# Side-chain swaps in a nanobody against dynein light chain

The target is a eukaryotic dynein light chain, a small subunit of the dynein motor complex. The site addressed here comprises an exposed β-strand, the loop leading into it and the face of a neighbouring helix.

Target sequence: MAQHALTAVIKLCEMEPEMQGFAIETGIRAAQDKSNEQEIASYIKKTFEEKYQPNWHCIVGRNFGAHVTFEAKNYIYFYIGQMGVLLFKSA

Starting nanobody sequence: QVQLQESGGGLVQAGGSLRLSCAASGRLSSSYDRGWYRQAPGKERELVATIIRGGILVYADSVRGRFTIARDNAKNTVYLQMNSLNPEDTAVYYCNAVNPYRPGSPHSNYWGQGTQVTVSS

Folding the sequences together gives this model.
Amino acid sequence: MAQHALTAVIKLCEMEPEMQGFAIETGIRAAQDKSNEQEIASYIKKTFEEKYQPNWHCIVGRNFGAHVTFEAKNYIYFYIGQMGVLLFKSA
Amino acid sequence: QVQLQESGGGLVQAGGSLRLSCAASGRLSSSYDRGWYRQAPGKERELVATIIRGGILVYADSVRGRFTIARDNAKNTVYLQMNSLNPEDTAVYYCNAVNPYRPGSPHSNYWGQGTQVTVSS
Repeated sequence: MAQHALTAVIKLCEMEPEMQGFAIETGIRAAQDKSNEQEIASYIKKTFEEKYQPNWHCIVGRNFGAHVTFEAKNYIYFYIGQMGVLLFKSA
Repeated sequence: QVQLQESGGGLVQAGGSLRLSCAASGRLSSSYDRGWYRQAPGKERELVATIIRGGILVYADSVRGRFTIARDNAKNTVYLQMNSLNPEDTAVYYCNAVNPYRPGSPHSNYWGQGTQVTVSS
């Protein structure tokens, strides 16, 4: 529920401030508008590809481990409440 | 056009508290994210806390529970309350105002000059 997401926590970010802000706002909007983690991830990925070009990848879930290779300055991992969002660019 | 001015930095013992202020010389619309970044010697600048559109608070994991960001719209000022400080919090703290919907615009991103925070053991 989006009302529990008044606070976001960044676990790791390699983005400039404007991209970082857009990522978190996009994640919050997706969490408010979509029904499940897959739809949230799809929305964030598509939104980022429209603005920043392919290829973006997004994983959304409450408890996951991840280790990925990414293009420099194109990575963020953050939580909205208990929902984790990993977003990065890689070919 | 807009200038950001930090104040409140200084030397403090571990376990202590400081409150940083960032006054803007002109009004910034609600579309600007307002926040704080820090840079320790030999490290890259990192987010500490920011307030984004809708009043959503964003914290780095390393400061969650210890730092609180707040805004006073009447004074056009953003505050960072820093509690339970430890030596790893030693850094230059910069305030920032950025509009994430207008990248590259001459008025889309503002930085302050920085204020030193030093936490002694």

Residues are numbered sequentially along each chain, without an antibody numbering scheme. However plausible, the structures and binding effects described here are computed predictions, and none is measured.

At the start, the binder's L57, Y59 and D61, in CDR2, form backbone hydrogen bonds along the target's L6, A8 and I10. Side chains from all three CDRs and the framework meet the target helix between P17 and I28. Each round applies its swaps to the best binder so far, the incumbent.

## 1. I52V and V98K

Together, I52V and V98K are predicted to leave the binder holding the target far less tightly. In CDR2, isoleucine 52 rests against the target's I24 and E25, whereas the shorter valine reaches only E25. In CDR3, lysine 98 keeps valine's contacts with target P17 and E18, but binder P100 loses its backbone hydrogen bond to target K51. Either swap could be responsible, and neither is kept.

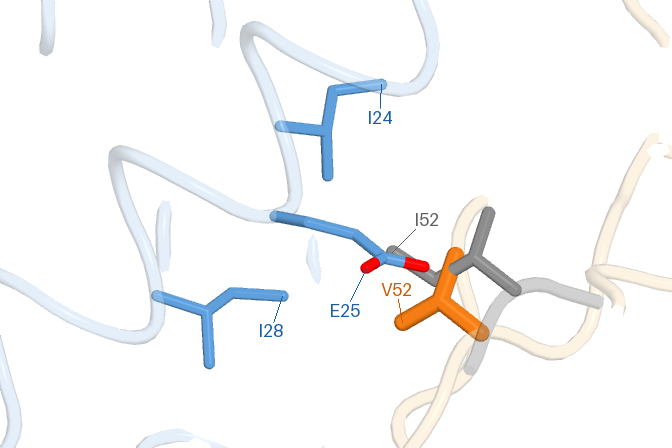
I52V beside target I24, E25 and I28, with the old side chain in gray, the new one in orange and target residues in blue. In every panel, a dashed line is a polar contact in that particular model; the text goes by what most predictions agree on, which may be fewer bonds.

## 2. D33Y

After D33Y, predicted binding of the target improves. The aspartate in CDR1 places a negative charge close to the target's E25. Tyrosine instead hydrogen-bonds to that glutamate and to the backbone of target F22, and lies against G21 and F22. Replacing repulsion with a ring that both packs and donates a hydrogen bond likely outweighs the packing lost by binder P100 and Y101. This variant becomes the incumbent.

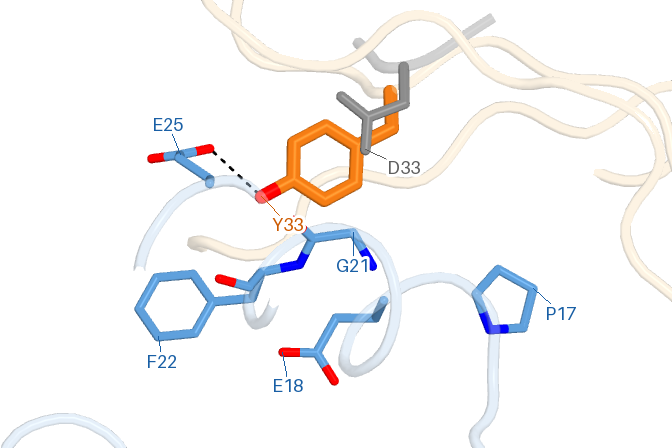
D33Y with target P17, E18, G21, F22 and E25.

## 3. P103G

The binder is altered by P103G, and its modelled grip stays about as it was. This CDR3 proline only grazes the target's K51, and glycine makes no lasting contact, so there seems to be little to lose. The incumbent keeps proline.

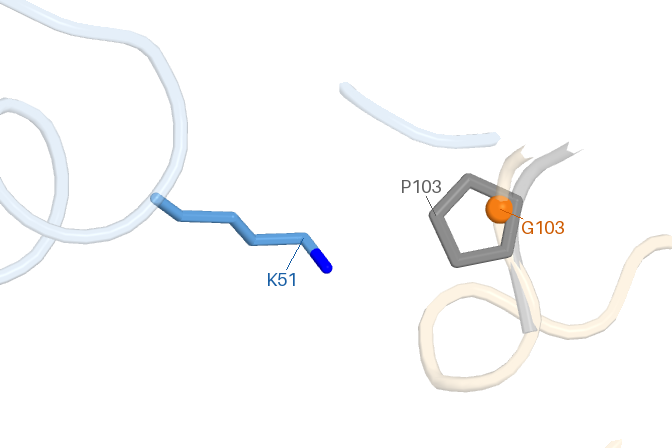
P103G near target K51.

## 4. R34M

Against the target, the R34M variant is predicted to perform on par with the incumbent. Although position 34 adjoins Y33 in the binder's CDR1, neither the charged arginine nor the nonpolar methionine engages the target steadily. The swap is not adopted in this round.

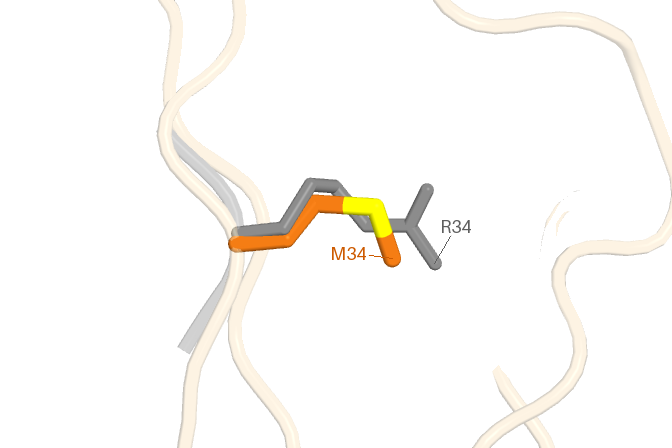
R34M, with no target residue close enough to be drawn.

## 5. R53P and Y59D

The expected effect of R53P with Y59D on affinity is detrimental. Both lie in CDR2. Proline gives up arginine's packing and salt bridge with the target's E25. Aspartate 59 preserves the backbone hydrogen bonds to target A8 and I10 but loses tyrosine's contact with T7, which binder L57 now touches. The cost cannot be divided between the swaps, and the incumbent stands.

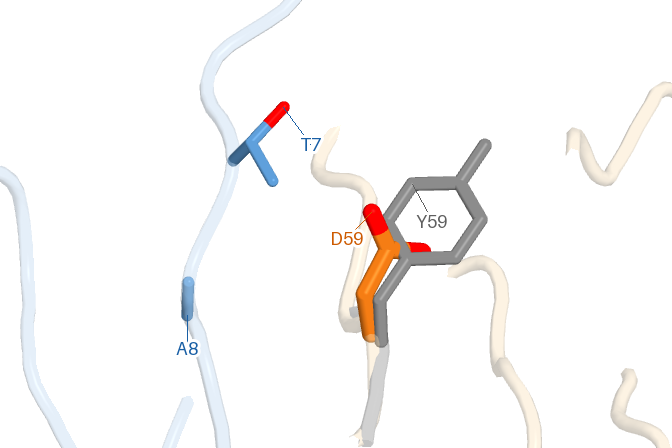
Y59D beside target T7 and A8.

## 6. I52H and G55F

With I52H and G55F, the nanobody is predicted to bind less tightly. Histidine only brushes the target's E25, where isoleucine sits against both I24 and E25. Position 55, also in CDR2, exchanges a glancing contact with target A5 for a backbone hydrogen bond to L6. Meanwhile binder Y33 loses hold of target F22, and binder L47 of target I10. A polar ring may fit position 52 poorly, although the pairing leaves this uncertain. Both swaps are dropped.

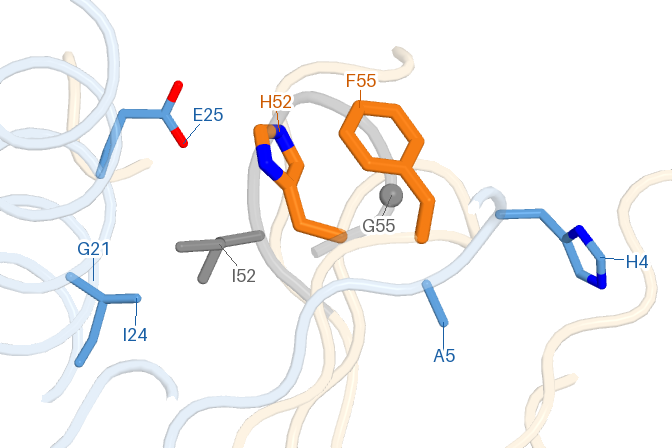
I52H and G55F with target H4, A5, G21, I24 and E25.

## 7. R53K

Computed binding remains comparable after R53K. Lysine still lies against the target's E25, but arginine's salt bridge disappears, as does its unfavourable proximity to target R29. These electrostatic changes may cancel, or packing may matter more here than the bridge. Arginine stays in the incumbent.

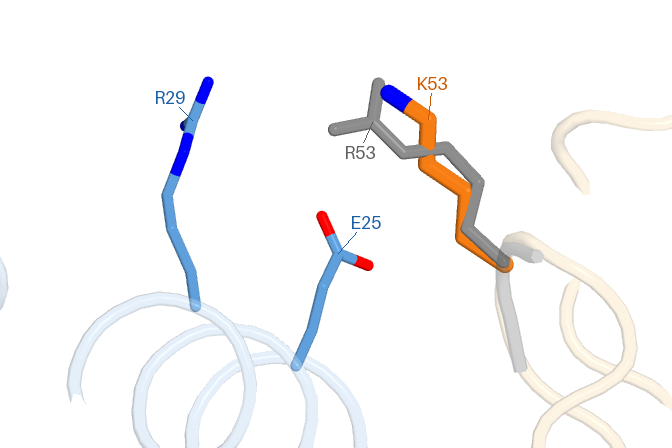
R53K with target E25 and R29.

## 8. I52L

The swap I52L tightens the binder's predicted grip. Leucine retains the contacts with target I24 and E25 and also reaches G21. The two side chains are equally large and both hydrophobic, but leucine branches farther from the backbone, which may suit the shallow surface that a glycine leaves on a helix. I52L joins D33Y in the incumbent.

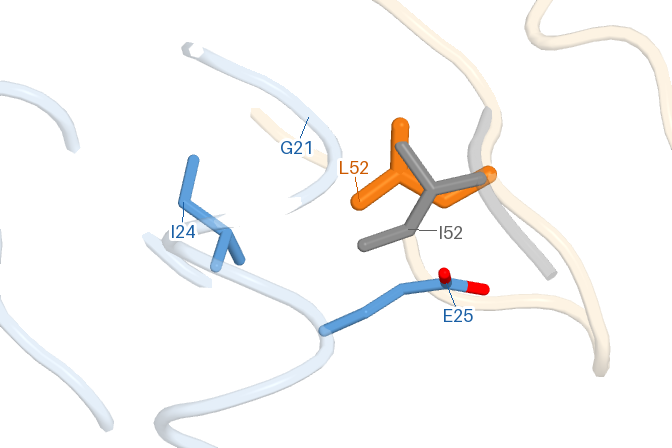
I52L against target G21, I24 and E25.

## 9. R34M and H107Y

The variant carrying R34M and H107Y is predicted to outperform the incumbent. Neither position, in CDR1 and CDR3 respectively, has a stable target contact before or after. Elsewhere, binder Y33 trades packing against target F22 for E18, and binder R53 gains a backbone hydrogen bond to target E25. The binder's P100 and Y101 lose their hydrogen bonds to the target.

These mixed shifts do not explain the gain. The neutral result for R34M in round 4 hints at H107Y or the combination, but that test preceded I52L. Both swaps are carried forward.

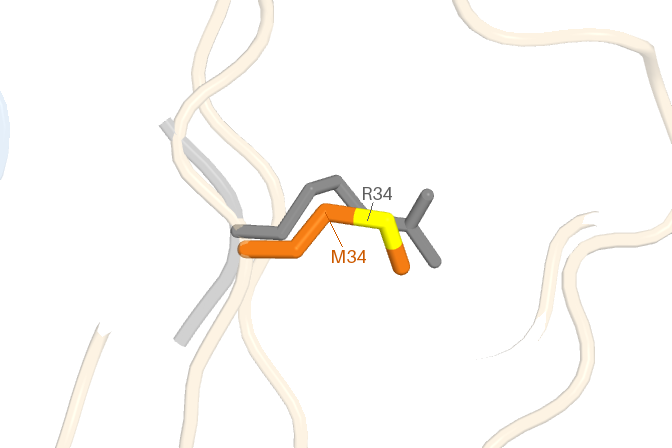
R34M, with no target residue within drawing distance.

## 10. P100L

The computed effect of P100L on affinity is strongly detrimental. In the incumbent, this CDR3 proline has no persistent target contact, while leucine touches target E18 and G21 and forms a backbone hydrogen bond to K51. However, binder Y33 loses its packing against the same E18 and G21. Leucine may compete with tyrosine for that surface, or the loop may need proline's rigidity. Proline is retained.

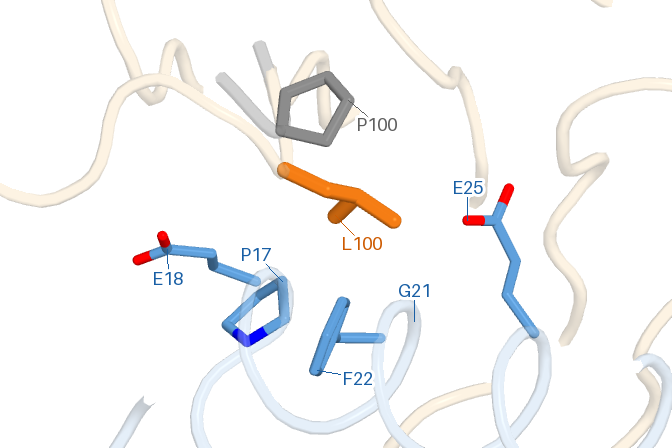
P100L with target P17, E18, G21, F22 and E25.

## 11. G55R and Y59K

G55R and Y59K together are expected to leave the target bound much less tightly. Glycine 55 scarcely meets the target's L6, whereas arginine forms a backbone hydrogen bond with it. Lysine 59 maintains the strand pairing but, like aspartate earlier, loses the packing against target T7. Binder Y33 and L52 also lose contact with target G21, which binder P100 now meets. Neither swap can be blamed alone, and both are discarded.

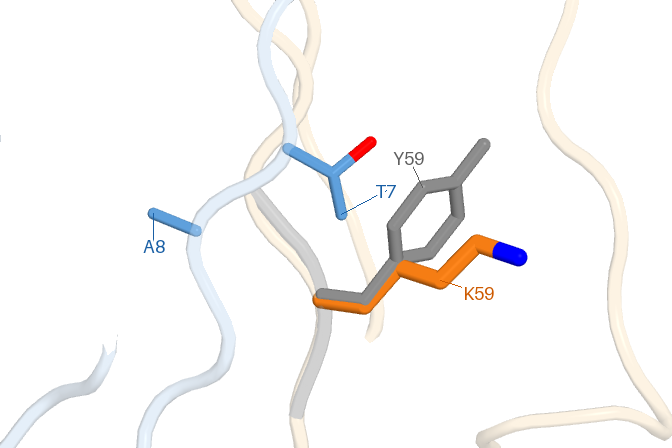
Y59K beside target T7 and A8.

## 12. V58I

Modelled binding deteriorates after V58I. Either side chain at this CDR2 position contacts the target's I10 and I24, bridging strand and helix. With isoleucine, however, binder R53 and I56 no longer pack against target E25, and R53 loses its backbone hydrogen bond there. The extra carbon may wedge the loop away from the helix. The incumbent is unchanged.

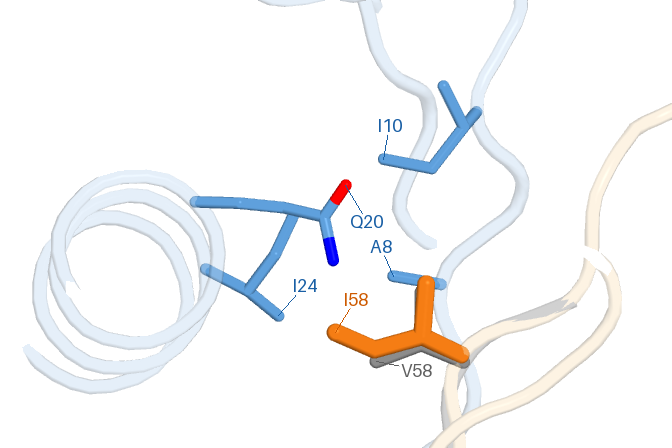
V58I among target A8, I10, Q20 and I24.

## 13. V58W

The binder is altered by V58W, and its predicted grip loosens greatly. Valine nestles against target I10 and I24, but the tryptophan variant cannot be placed reliably, so its contacts are unknown. Taken with V58I, the result suggests too little room for a larger side chain. Valine stays.

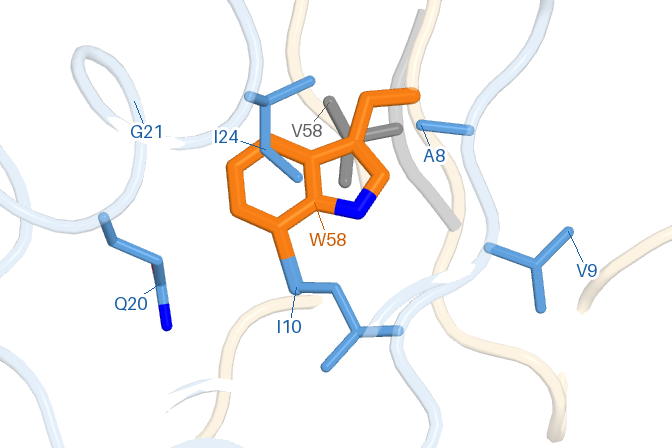
V58W with target A8, V9, I10, Q20, G21 and I24.

## 14. Y33V

Against the target, the Y33V variant is expected to fare far worse than the incumbent. Tyrosine covers target E18, G21 and E25 and hydrogen-bonds to E25 and the F22 backbone. Valine, short and without a hydroxyl, sustains none of these contacts. Binder L52 and R53 also lose their packing against target E25, suggesting that tyrosine helps to seat CDR2. The swap is rejected.

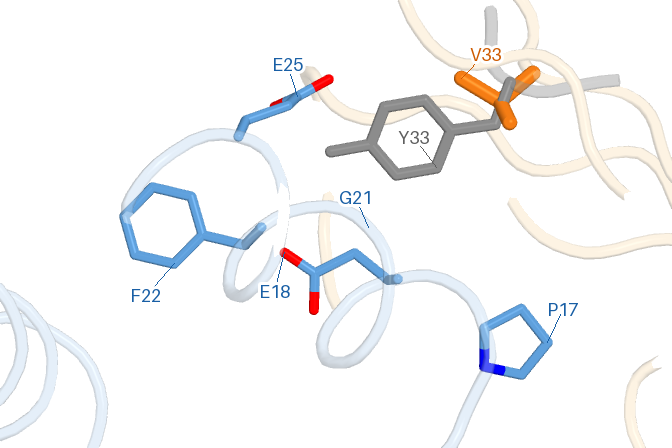
Y33V facing target P17, E18, G21, F22 and E25.

## 15. V98H

The predicted effect of V98H on affinity is severely detrimental. Valine touches the target's E18, and histidine adds packing and a hydrogen bond to the backbone at target P17. Yet binder Y33 loses target E18, and binder R53 loses its packing and backbone hydrogen bond with target E25. Extra bulk may unsettle the neighbouring contacts, a reading also compatible with the V98K pairing in round 1. The incumbent keeps valine.

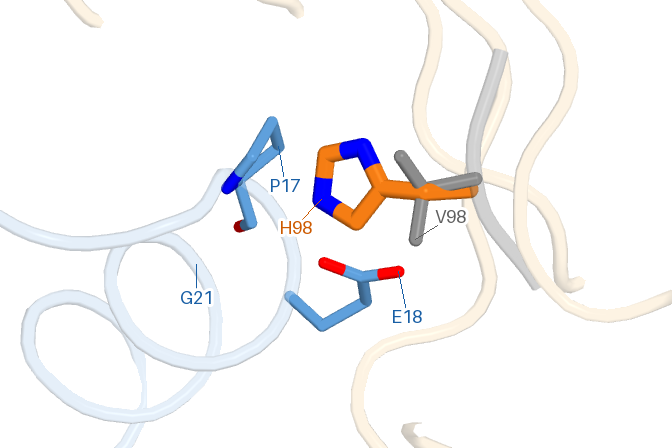
V98H beside target P17, E18 and G21.

## 16. L52I

The reversion L52I is predicted to leave the binder attached less tightly. This time isoleucine touches the same target residues as leucine, G21, I24 and E25, so merely reaching G21 cannot explain leucine's advantage. Binder I56 loses contact with target E25, while binder P100 and Y101 regain hydrogen bonds. A finer difference in fit seems likely, and the preference agrees with round 8. Leucine is kept.

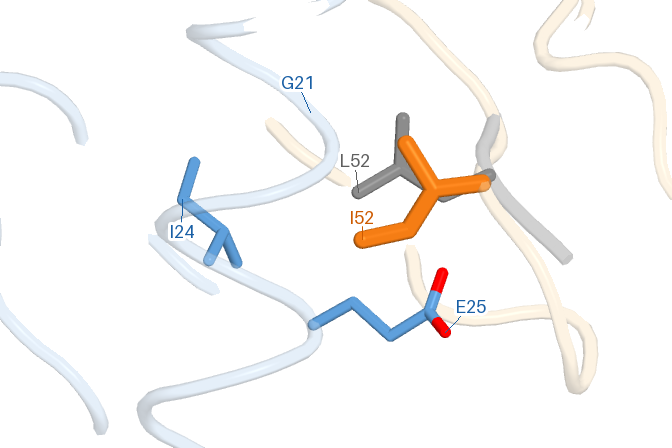
L52I against target G21, I24 and E25.

## The final design and what the target favours

The best design is the incumbent from round 9, carrying D33Y, R34M, I52L and H107Y. It is predicted to bind far better than the starting nanobody, and its interface is modelled with confidence.

Final sequence: QVQLQESGGGLVQAGGSLRLSCAASGRLSSSYYMGWYRQAPGKERELVATILRGGILVYADSVRGRFTIARDNAKNTVYLQMNSLNPEDTAVYYCNAVNPYRPGSPYSNYWGQGTQVTVSS

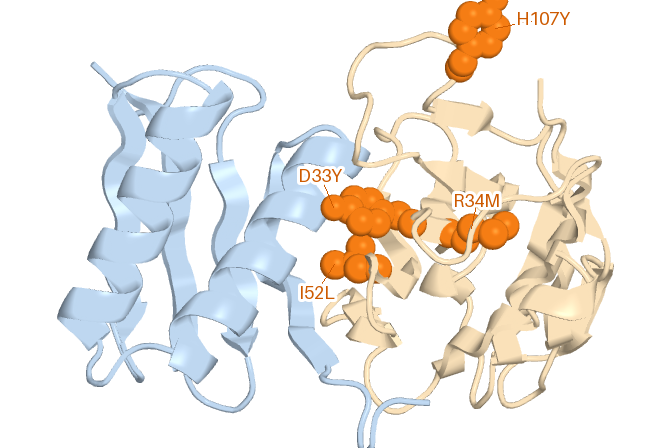
The final complex, with the target in pale blue, the binder in pale orange and side chains that differ from the start as orange spheres.

The predictions favour a binder that holds the strand and helix together. Along the strand, binder positions 57, 59 and 61 supply backbone hydrogen bonds, and D61 adds a salt bridge to target K11. Tyrosine at 59, resting on target T7, appears safer than a charged residue, although its replacements are tested only in pairs. Position 58 favours compact valine against target I10 and I24.

On the helix, binder position 33 favours tyrosine, which covers target G21 and hydrogen-bonds to E25, over an acidic or short side chain. Position 52 favours leucine over isoleucine, and 53 accepts either arginine or lysine against target E25. M34 and Y107 are favoured as a pair, for reasons the contacts leave open.

The predictions argue against enlarging the binder's V58 or V98 and against exchanging P100 for leucine. Added contacts appear to be a poor trade when they come at the expense of those that binder positions 33, 52 and 53 make with the helix.